Mutating a minibinder against an IS3 family transposase

The starting design is a 64-residue minibinder that lays two helices across a largely helical face of an IS3 family transposase from Periweissella cryptocerci.

Target: MNQIWFTDITYVKTVRDGWTYLASVIDMHSRRIIGYAYGFHKDTTLALMALSNALLSRDIRPDETILHSDNGPEFTSIDYEVVAEAYKLRRSYSAPGVPYDQAVIESFHATLKKEEVHPNVYESFEEARVRLIYWIEHWYNRTRFHSSLDYLSPVEFEKELAVKKVPTVQKT

Starting binder: QLRERRRSLLRQMPEFVAQMPQMMQHAAAKGLYAVYRVFLRRLERFMARFAEELRELEEEAARQ

This is the structural model for those sequences.
């Protein structure tokens, strides 16, 4: 938990407002979405909102966490780097010939598209926003079981990890 | 040109008006001062662009 975070931006179509964008930060081990932001622009502001929400929801130690993304301009901007450096996130970027697996965040986007985005027609930004918040916070993080997590939800899996981190000391 | 700038500015307004100050308050409360400063700077740039847009509207009105 908090060892590797993946971040990426995906797009969501609406009828009235056109293309909209969801930035997400996912914890590799728990598969939990720990920060996200939804907006009209695929830009540094959106990436910063998602990263900042992850930092607000987690207490990390310096250099504990690798922050991985593609090499897009929203993840290589000065303001994004300032925040990542201030909290000692070790940045990692996808590169040709470096086989780091983005499968976790790609699997999340595929699941989101298959289960929520593609089965629905979002008339507006606000409709999409309300449905995406519910799907991420109530369904994906808290209810959806994952075979890779021993059929626990991401939140349940993190709770079990926290219990296991409290050592039982035997004094004799 | 001008219409597209205004549309883009108005579409960004909820993020700058509602979300960024709340992010800044939460960041300050948790001691995330680098987050606070980054969002303050971005909010200041947004407000400067909004002020420029208002000045341009006032100049158009004065020509009529």
């Amino acid at each position: 938990m908090n060892q590797i975070w993946f971040t990426d931006i995906t797009y969501v179509k609406t009828v009235r407002d056109g293309w909209t964008y969801l930035a997400s930060v996912i914890d590799m081990h728990s598969r939990r979405i720990i920060g996200y932001a939804y907006g009209f622009h695929k830009d540094t502001t959106l990436a910063l909102m998602a990263l900042s929400n992850a930092l607000l929801s987690r207490d990390i130690r310096p250099d504990e966490t690798i922050l991985h993304s593609d090499n897009g301009p929203e993840f290589t901007s000065i303001d994004y780097e300032v925040v990542a450096e201030a909290y000692k996130l070790r940045r990692s970027y996808s590169a040709p010939g470096v086989p780091y697996d983005q499968a976790v965040i790609e699997s999340f986007h595929a699941t989101l598209k298959k289960e929520e985005v593609h089965p629905n027609v979002y008339e507006s930004f606000e409709e999409a926003r309300v449905r995406l918040i519910y799907w991420i916070e109530h369904w994906y993080n808290r209810t959806r079981f994952h075979s890779s997590l021993d059929y626990l939800s991401p939140v349940e899996f993190e709770k079990e990890l926290a219990v296991k981190k409290v050592p039982t000391v035997q004094k004799t | 040109q001008l219409r597209e700038r205004r549309r883009s500015l108005l579409r960004q307004m909820p993020e700058f008006v509602a979300q960024m100050p709340q992010m800044m308050q939460h960041a300050a409360a948790k001691g995330l001062y680098a987050v606070y400063r980054v969002f303050l700077r971005r909010l200041e740039r947004f407000m400067a662009r909004f002020a420029e847009e208002l000045r341009e509207l006032e100049e158009e009105a004065a020509r009529q």

Binder Met23, Leu32, Val35 and Phe39 cover a patch formed by target Leu48, Met49, Ser52, Leu55, Leu56 and Tyr87. On either side, binder Lys30 pairs with target Asp59, and binder arginines with target Asp79.

All structures here are computed models, and the outcomes drawn from them are predictions, not measurements. Each variant mutates the template, the best binder so far, and replaces it only where stated.

Problem: What does p.Ala27Gln + p.Lys30Arg do?

Solution: It is predicted to destabilize the complex greatly, leaving no reliable pose. Binder Ala27 grazes target Leu56, while binder Lys30 hydrogen-bonds to the nearby target backbone. Either larger replacement might crowd this corner.

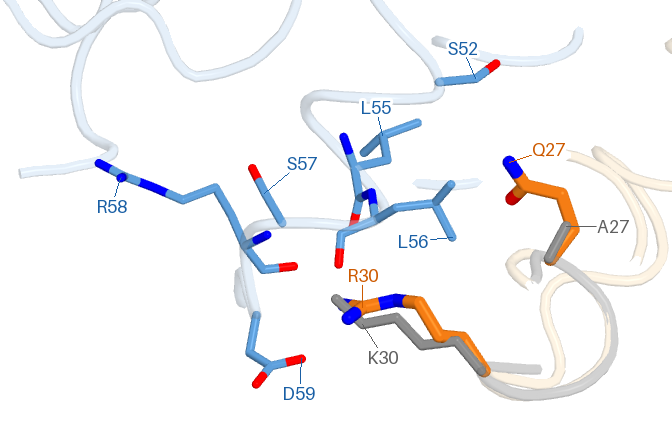
Mutations p.Ala27Gln + p.Lys30Arg are overlaid on the template pose near target Leu56 and Asp59, with old side chains gray, new ones orange and target residues blue. Only one of the repeated predictions is pictured each time, with dashes for its possible hydrogen bonds; only those that persist from model to model count as bonds in the text.

Problem: How does p.Met20Gln + p.Tyr33Trp fare?

Solution: Predicted stability is essentially unchanged. Binder residue 20 still only brushes target Thr45, and residue 33 bonds to target Tyr87 through its backbone, which tryptophan also supplies.

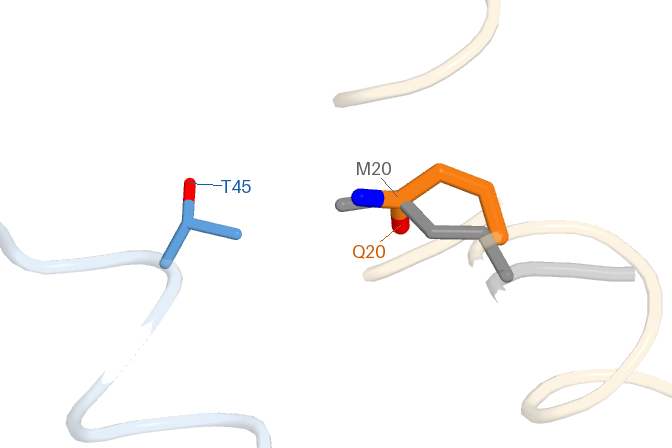
Mutation p.Met20Gln appears beside target Thr45.

Problem: What follows from p.Glu15Leu + p.Ala27Ser?

Solution: The complex is predicted to be about as stable. Binder Leu15 gains packing on target Met49 and binder Ser27 skims target Tyr87, but binder Lys30 loses its backbone hydrogen bonds, perhaps cancelling any gain.

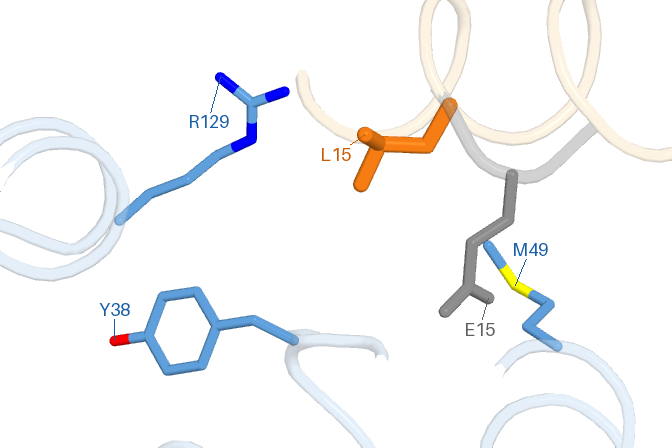
Mutation p.Glu15Leu is overlaid on the new pose near target Met49.

Problem: What about p.Phe46Ile?

Solution: It is predicted to stabilize the complex and becomes the template. The phenylalanine has no lasting target contact, and isoleucine merely grazes target Thr45. The benefit may come from a shifted pose, which pairs binder Arg11 with target Glu126.

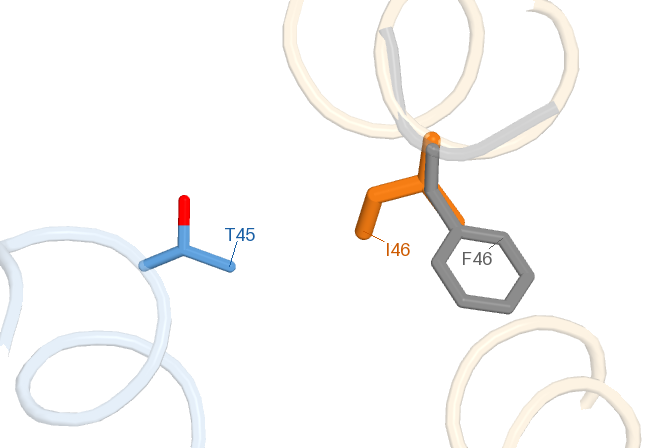
Mutation p.Phe46Ile is overlaid on the new pose beside target Thr45.

Problem: What happens with p.Leu9Gln + p.Met23Arg?

Solution: Severe destabilization is predicted, with no dependable pose. In the template, binder Leu9 rests on target Phe40, and binder Met23 on target Ser52, Leu55, Leu56 and Tyr87. Burying arginine's charge there could be costly, though this pair cannot isolate the cause.

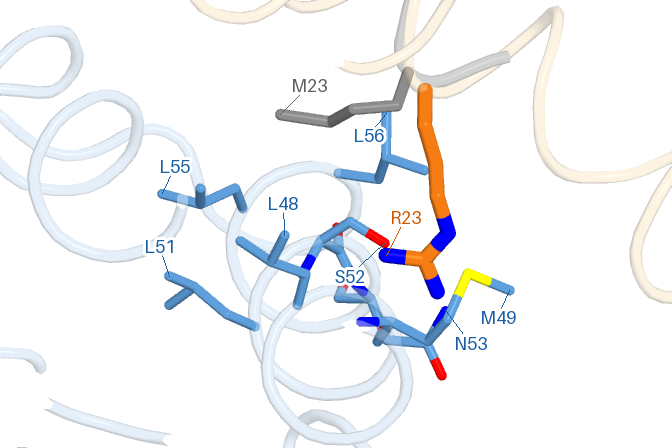
Mutation p.Met23Arg is overlaid on the template pose near target Ser52 and Leu56.

Problem: How does p.Leu9Gln + p.Phe39Leu compare?

Solution: The pair is predicted to stabilize the complex and is carried forward. In a shifted pose, binder Gln9 retains target Phe40 and hydrogen-bonds to the backbone of target Asp17, which leucine's side chain cannot do. Binder residue 39 trades packing on target Leu48 and Ser52 for glancing contact. Either mutation could be responsible.

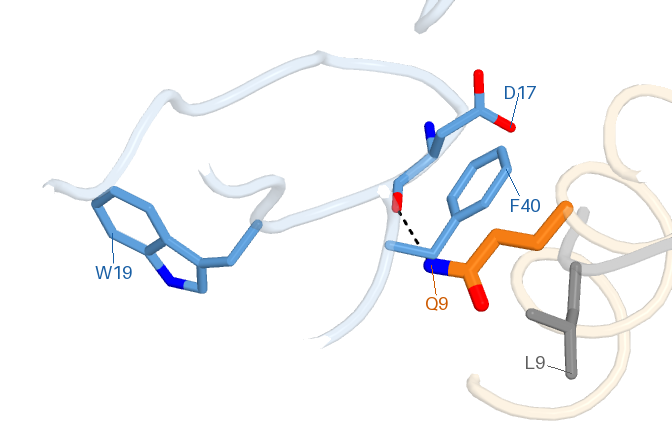
Mutation p.Leu9Gln is overlaid on the new pose near target Asp17 and Phe40.

Problem: What does p.Met20Leu do?

Solution: It is predicted to destabilize the complex. Methionine lies against target Thr45 and Met49, whereas leucine scarcely reaches the latter and the pose moves. Methionine's length and flexibility may matter here.

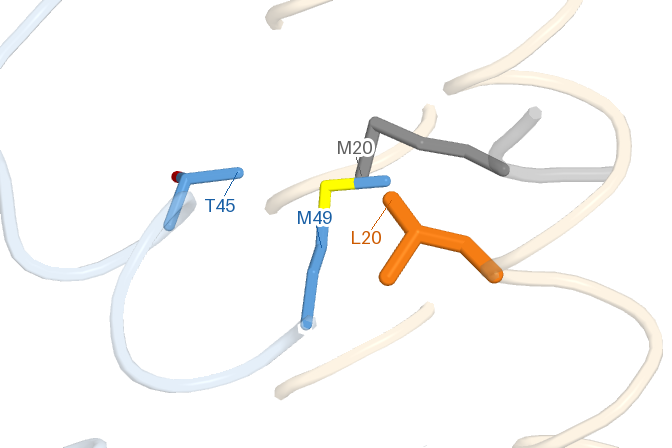
Mutation p.Met20Leu appears with target Thr45 and Met49.

Problem: How does p.Val35Ile fare?

Solution: Destabilization is predicted. Isoleucine keeps valine's contacts with target Tyr87 and adds target Ser52 and Leu55, but binder Lys30 loses contacts with target Leu55, Leu56 and Arg58. The extra bulk may disturb neighbouring interactions.

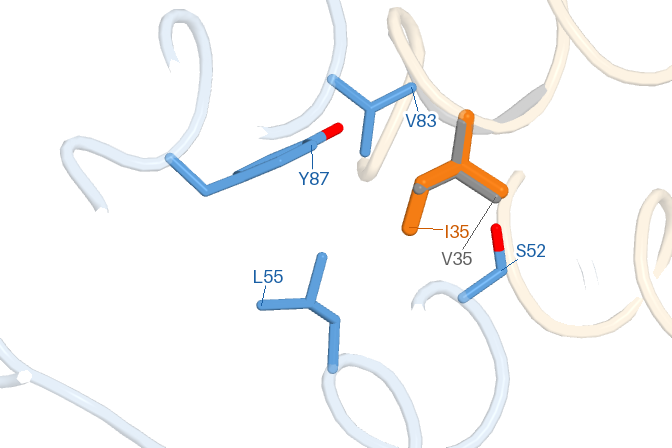
Mutation p.Val35Ile sits among target Ser52, Leu55 and Tyr87.

Problem: What follows from p.Met23Phe?

Solution: It is predicted to destabilize the complex sharply. Methionine touches target Met49 and Asn53, while the ring lodges among target Ser52, Leu55, Leu56, Val83 and Tyr87. Fitting it apparently displaces the binder, whose Gln9 loses target Asp17.

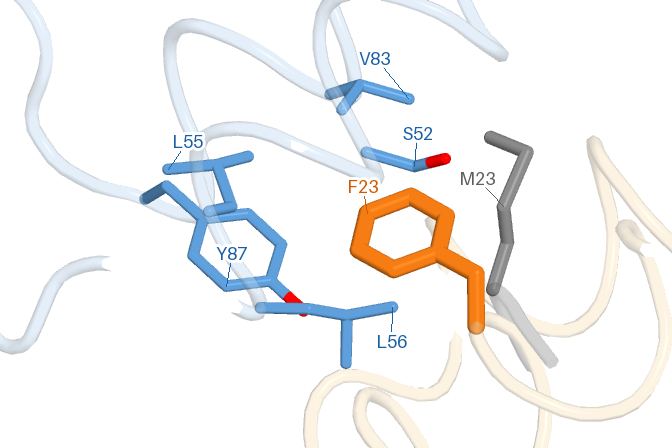
Mutation p.Met23Phe is overlaid on the new pose near target Leu55 and Tyr87.

Problem: What about p.Arg41Val?

Solution: Predicted stability holds roughly steady. A salt bridge to target Asp79 disappears, and valine finds no lasting partner. That bridge seems dispensable, perhaps because binder Arg42 can pair with the same aspartate.

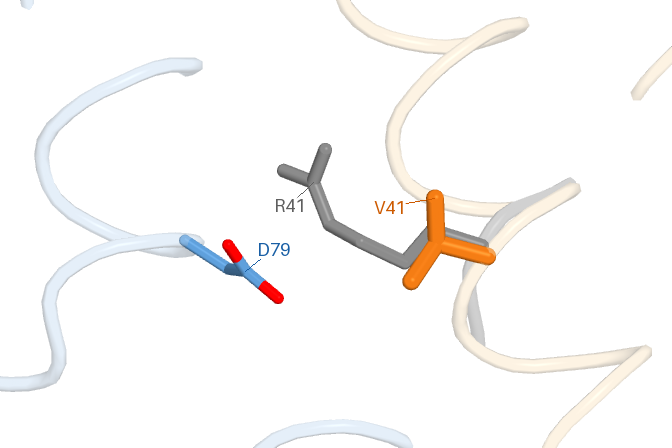
Mutation p.Arg41Val appears with target Asp79.

Problem: What happens with p.Gln22Ala + p.Val35Ile?

Solution: The prediction is strong destabilization. Binder residue 22 has no steady target contact either way. Binder Ile35 adds packing but loses its backbone bond to target Tyr87, and binder Arg11 approaches target Arg16, a potentially repulsive pairing.

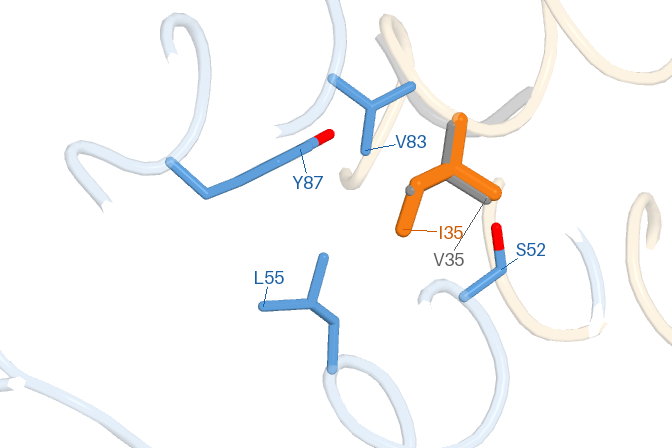
Mutation p.Val35Ile is shown with target Leu55 and Tyr87.

Problem: How does p.Gln12Phe + p.Val35Ile compare?

Solution: It is predicted to destabilize the complex. Binder residue 12 exchanges hydrogen bonds to target Asp17 and Glu126 for packing along target Ser124, Phe125 and Glu126. Binder Ile35 again reaches target Ser52 and Leu55. Since p.Val35Ile alone also loses ground, phenylalanine need not be at fault.

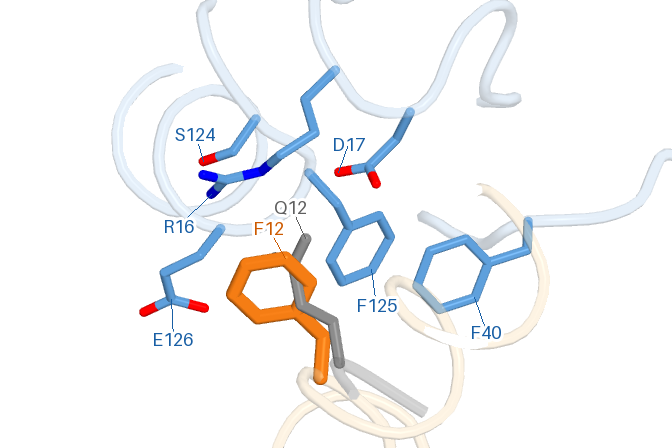
Mutation p.Gln12Phe lies near target Ser124, Phe125 and Glu126.

Problem: What does p.Met23Arg + p.Ala34Leu do?

Solution: Major destabilization is predicted, and no trustworthy pose emerges. Binder Met23 and Ala34 originally touch target Met49 and Tyr87 respectively, so added charge, added bulk or both may spoil the fit.

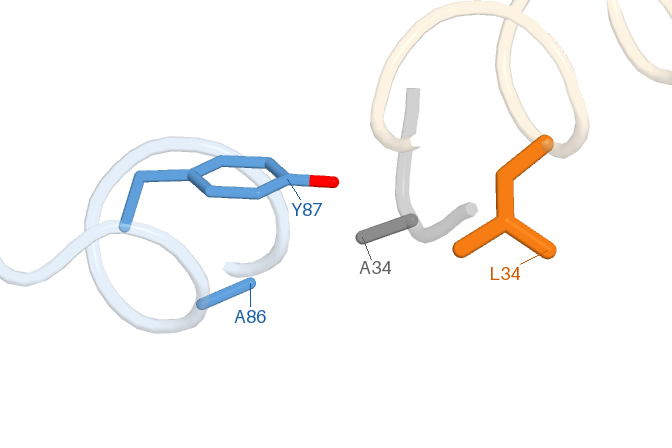
Mutation p.Ala34Leu is overlaid on the template pose beside target Ala86 and Tyr87.

Problem: What follows from p.Gln12Phe + p.Ala29Asp?

Solution: This variant is predicted to stabilize the complex and becomes the template. Giving up glutamine's hydrogen bonds, binder Phe12 nestles among target Phe40, Phe125 and Arg129, whose flat groups suit an aromatic ring. The pose shifts, and binder Arg5 bonds to the backbone of target Asp17 and Trp19. Binder residue 29 has no steady contact before or after, but its contribution cannot be excluded.

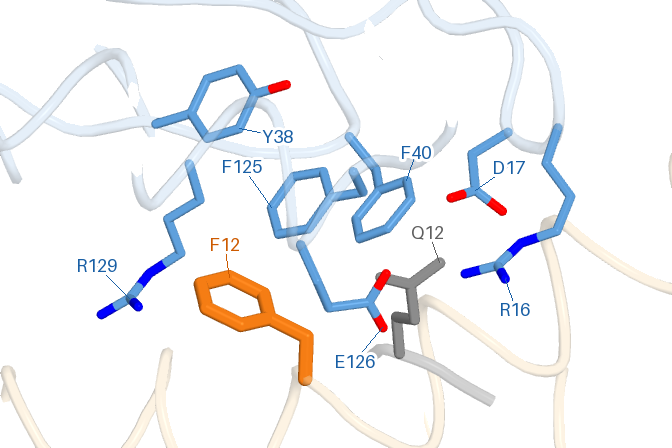
Mutation p.Gln12Phe appears among target Phe40, Phe125 and Arg129.

Problem: How does p.Ala34Leu + p.Val35Ile fare?

Solution: It is predicted to destabilize the complex greatly. Binder residue 34 goes from grazing target Val82 to a backbone bond with target Tyr87, and binder Ile35 extends to target Leu51 and Ser52. The binder shifts, however, losing contacts with target Arg16, Thr45 and Met49, which may outweigh those gains.

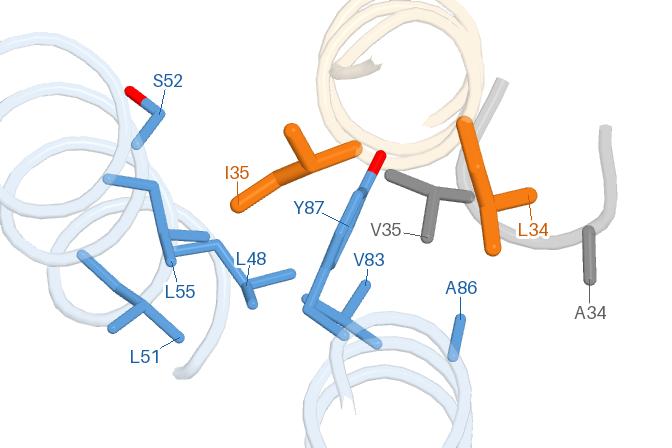
Mutations p.Ala34Leu + p.Val35Ile are shown near target Leu51 and Tyr87.

Problem: What about p.Val35Ile + p.Leu43Thr?

Solution: Heavy destabilization is predicted, without a credible pose. Binder Val35 normally sits against target Val83 and Tyr87, while binder Leu43 has no lasting target contact. Isoleucine may crowd the interface, and threonine may weaken the binder's own helix.

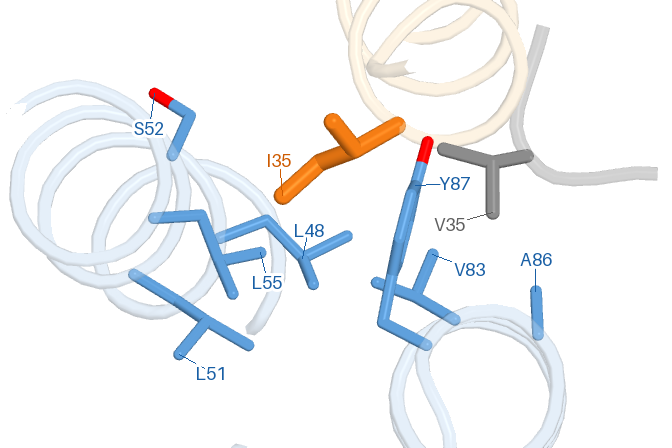
Mutation p.Val35Ile is drawn with target Val83 and Tyr87.

Problem: What happens with p.Phe16Gln?

Solution: The mutation is predicted to destabilize the complex. The ring covers target Thr45, Leu46 and Met49, whereas glutamine turns to target Phe40, which binder Phe12 then loses. A polar amide is probably a poor cover for this largely nonpolar patch.

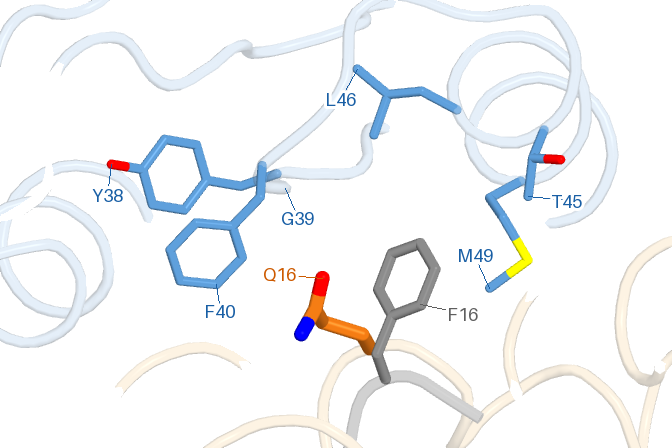
Mutation p.Phe16Gln appears near target Phe40, Leu46 and Met49.

Problem: What does p.Val35Ile alone do on this template?

Solution: A large destabilization is predicted. Beyond valine's partners, isoleucine reaches target Leu48, Leu51 and Ser52, but the pose moves and the binder's first helix loses contacts with target Arg16, Phe40 and Thr45. One extra carbon may act as a wedge.

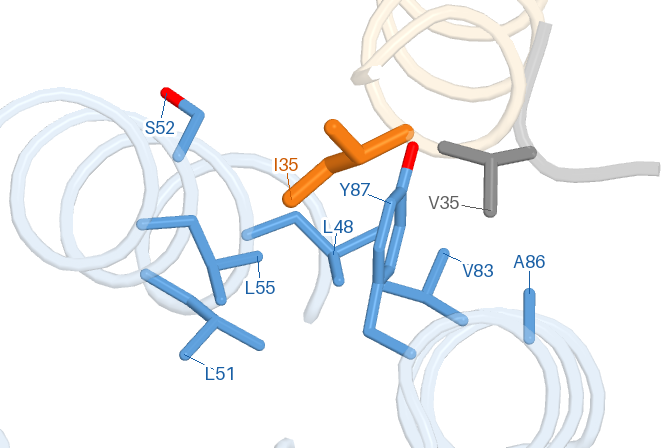
Mutation p.Val35Ile sits near target Leu48, Leu51 and Ser52.

Problem: How does p.Met23Arg alone compare?

Solution: It is predicted to destabilize the complex severely. Packing against target Met49 and Ser52 gives way to a hydrogen bond with target Asn53, and the binder shifts. That bond apparently cannot repay the lost nonpolar fit.

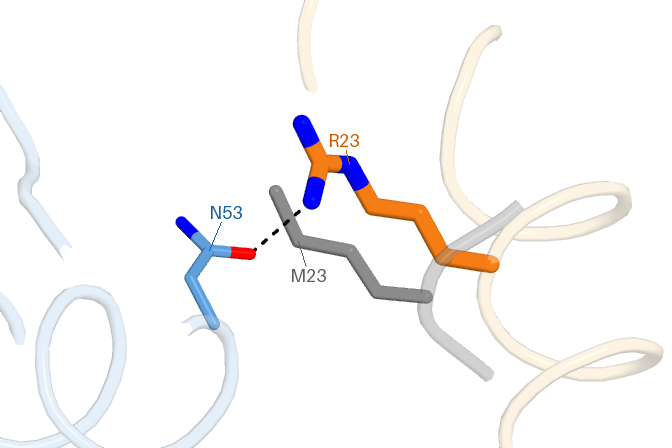
Mutation p.Met23Arg is overlaid on the new pose beside target Asn53.

The best design carries p.Leu9Gln + p.Gln12Phe + p.Ala29Asp + p.Phe39Leu + p.Phe46Ile and is predicted to form a far more stable complex than the starting design.

Final binder: QLRERRRSQLRFMPEFVAQMPQMMQHAADKGLYAVYRVLLRRLERIMARFAEELRELEEEAARQ

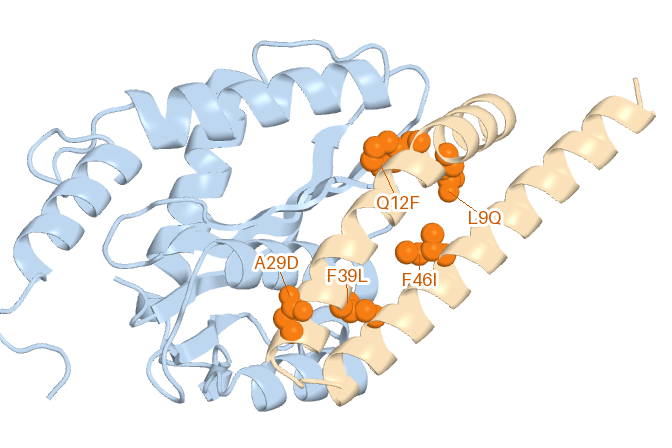
The final complex shows the target in pale blue and the binder in pale orange, with mutated side chains as orange spheres.

For this target, the predictions favor a closely fitted nonpolar centre: aromatic binder Phe16 over target Thr45, Leu46 and Met49, flexible binder Met20 and Met23 against target Met49, and compact binder Val35 against target Val83 and Tyr87. Binder Ile46 is preferred to phenylalanine beside target Thr45.

Around that centre, the favored model places binder Phe12 among target Phe40, Phe125 and Arg129, and binder Gln9 on target Phe40, although neither mutation is tested alone. Polar contacts line the edges, with binder Arg5 bonding to target backbone and binder Glu15, Arg42 and Arg49 pairing with target Arg129, Asp79 and Asp43 respectively.

In the binder, the predictions argue against arginine or phenylalanine at 23, isoleucine at 35, leucine at 20 and glutamine at 16. Extra local packing appears to be a poor trade when it pulls the rest of the binder out of place.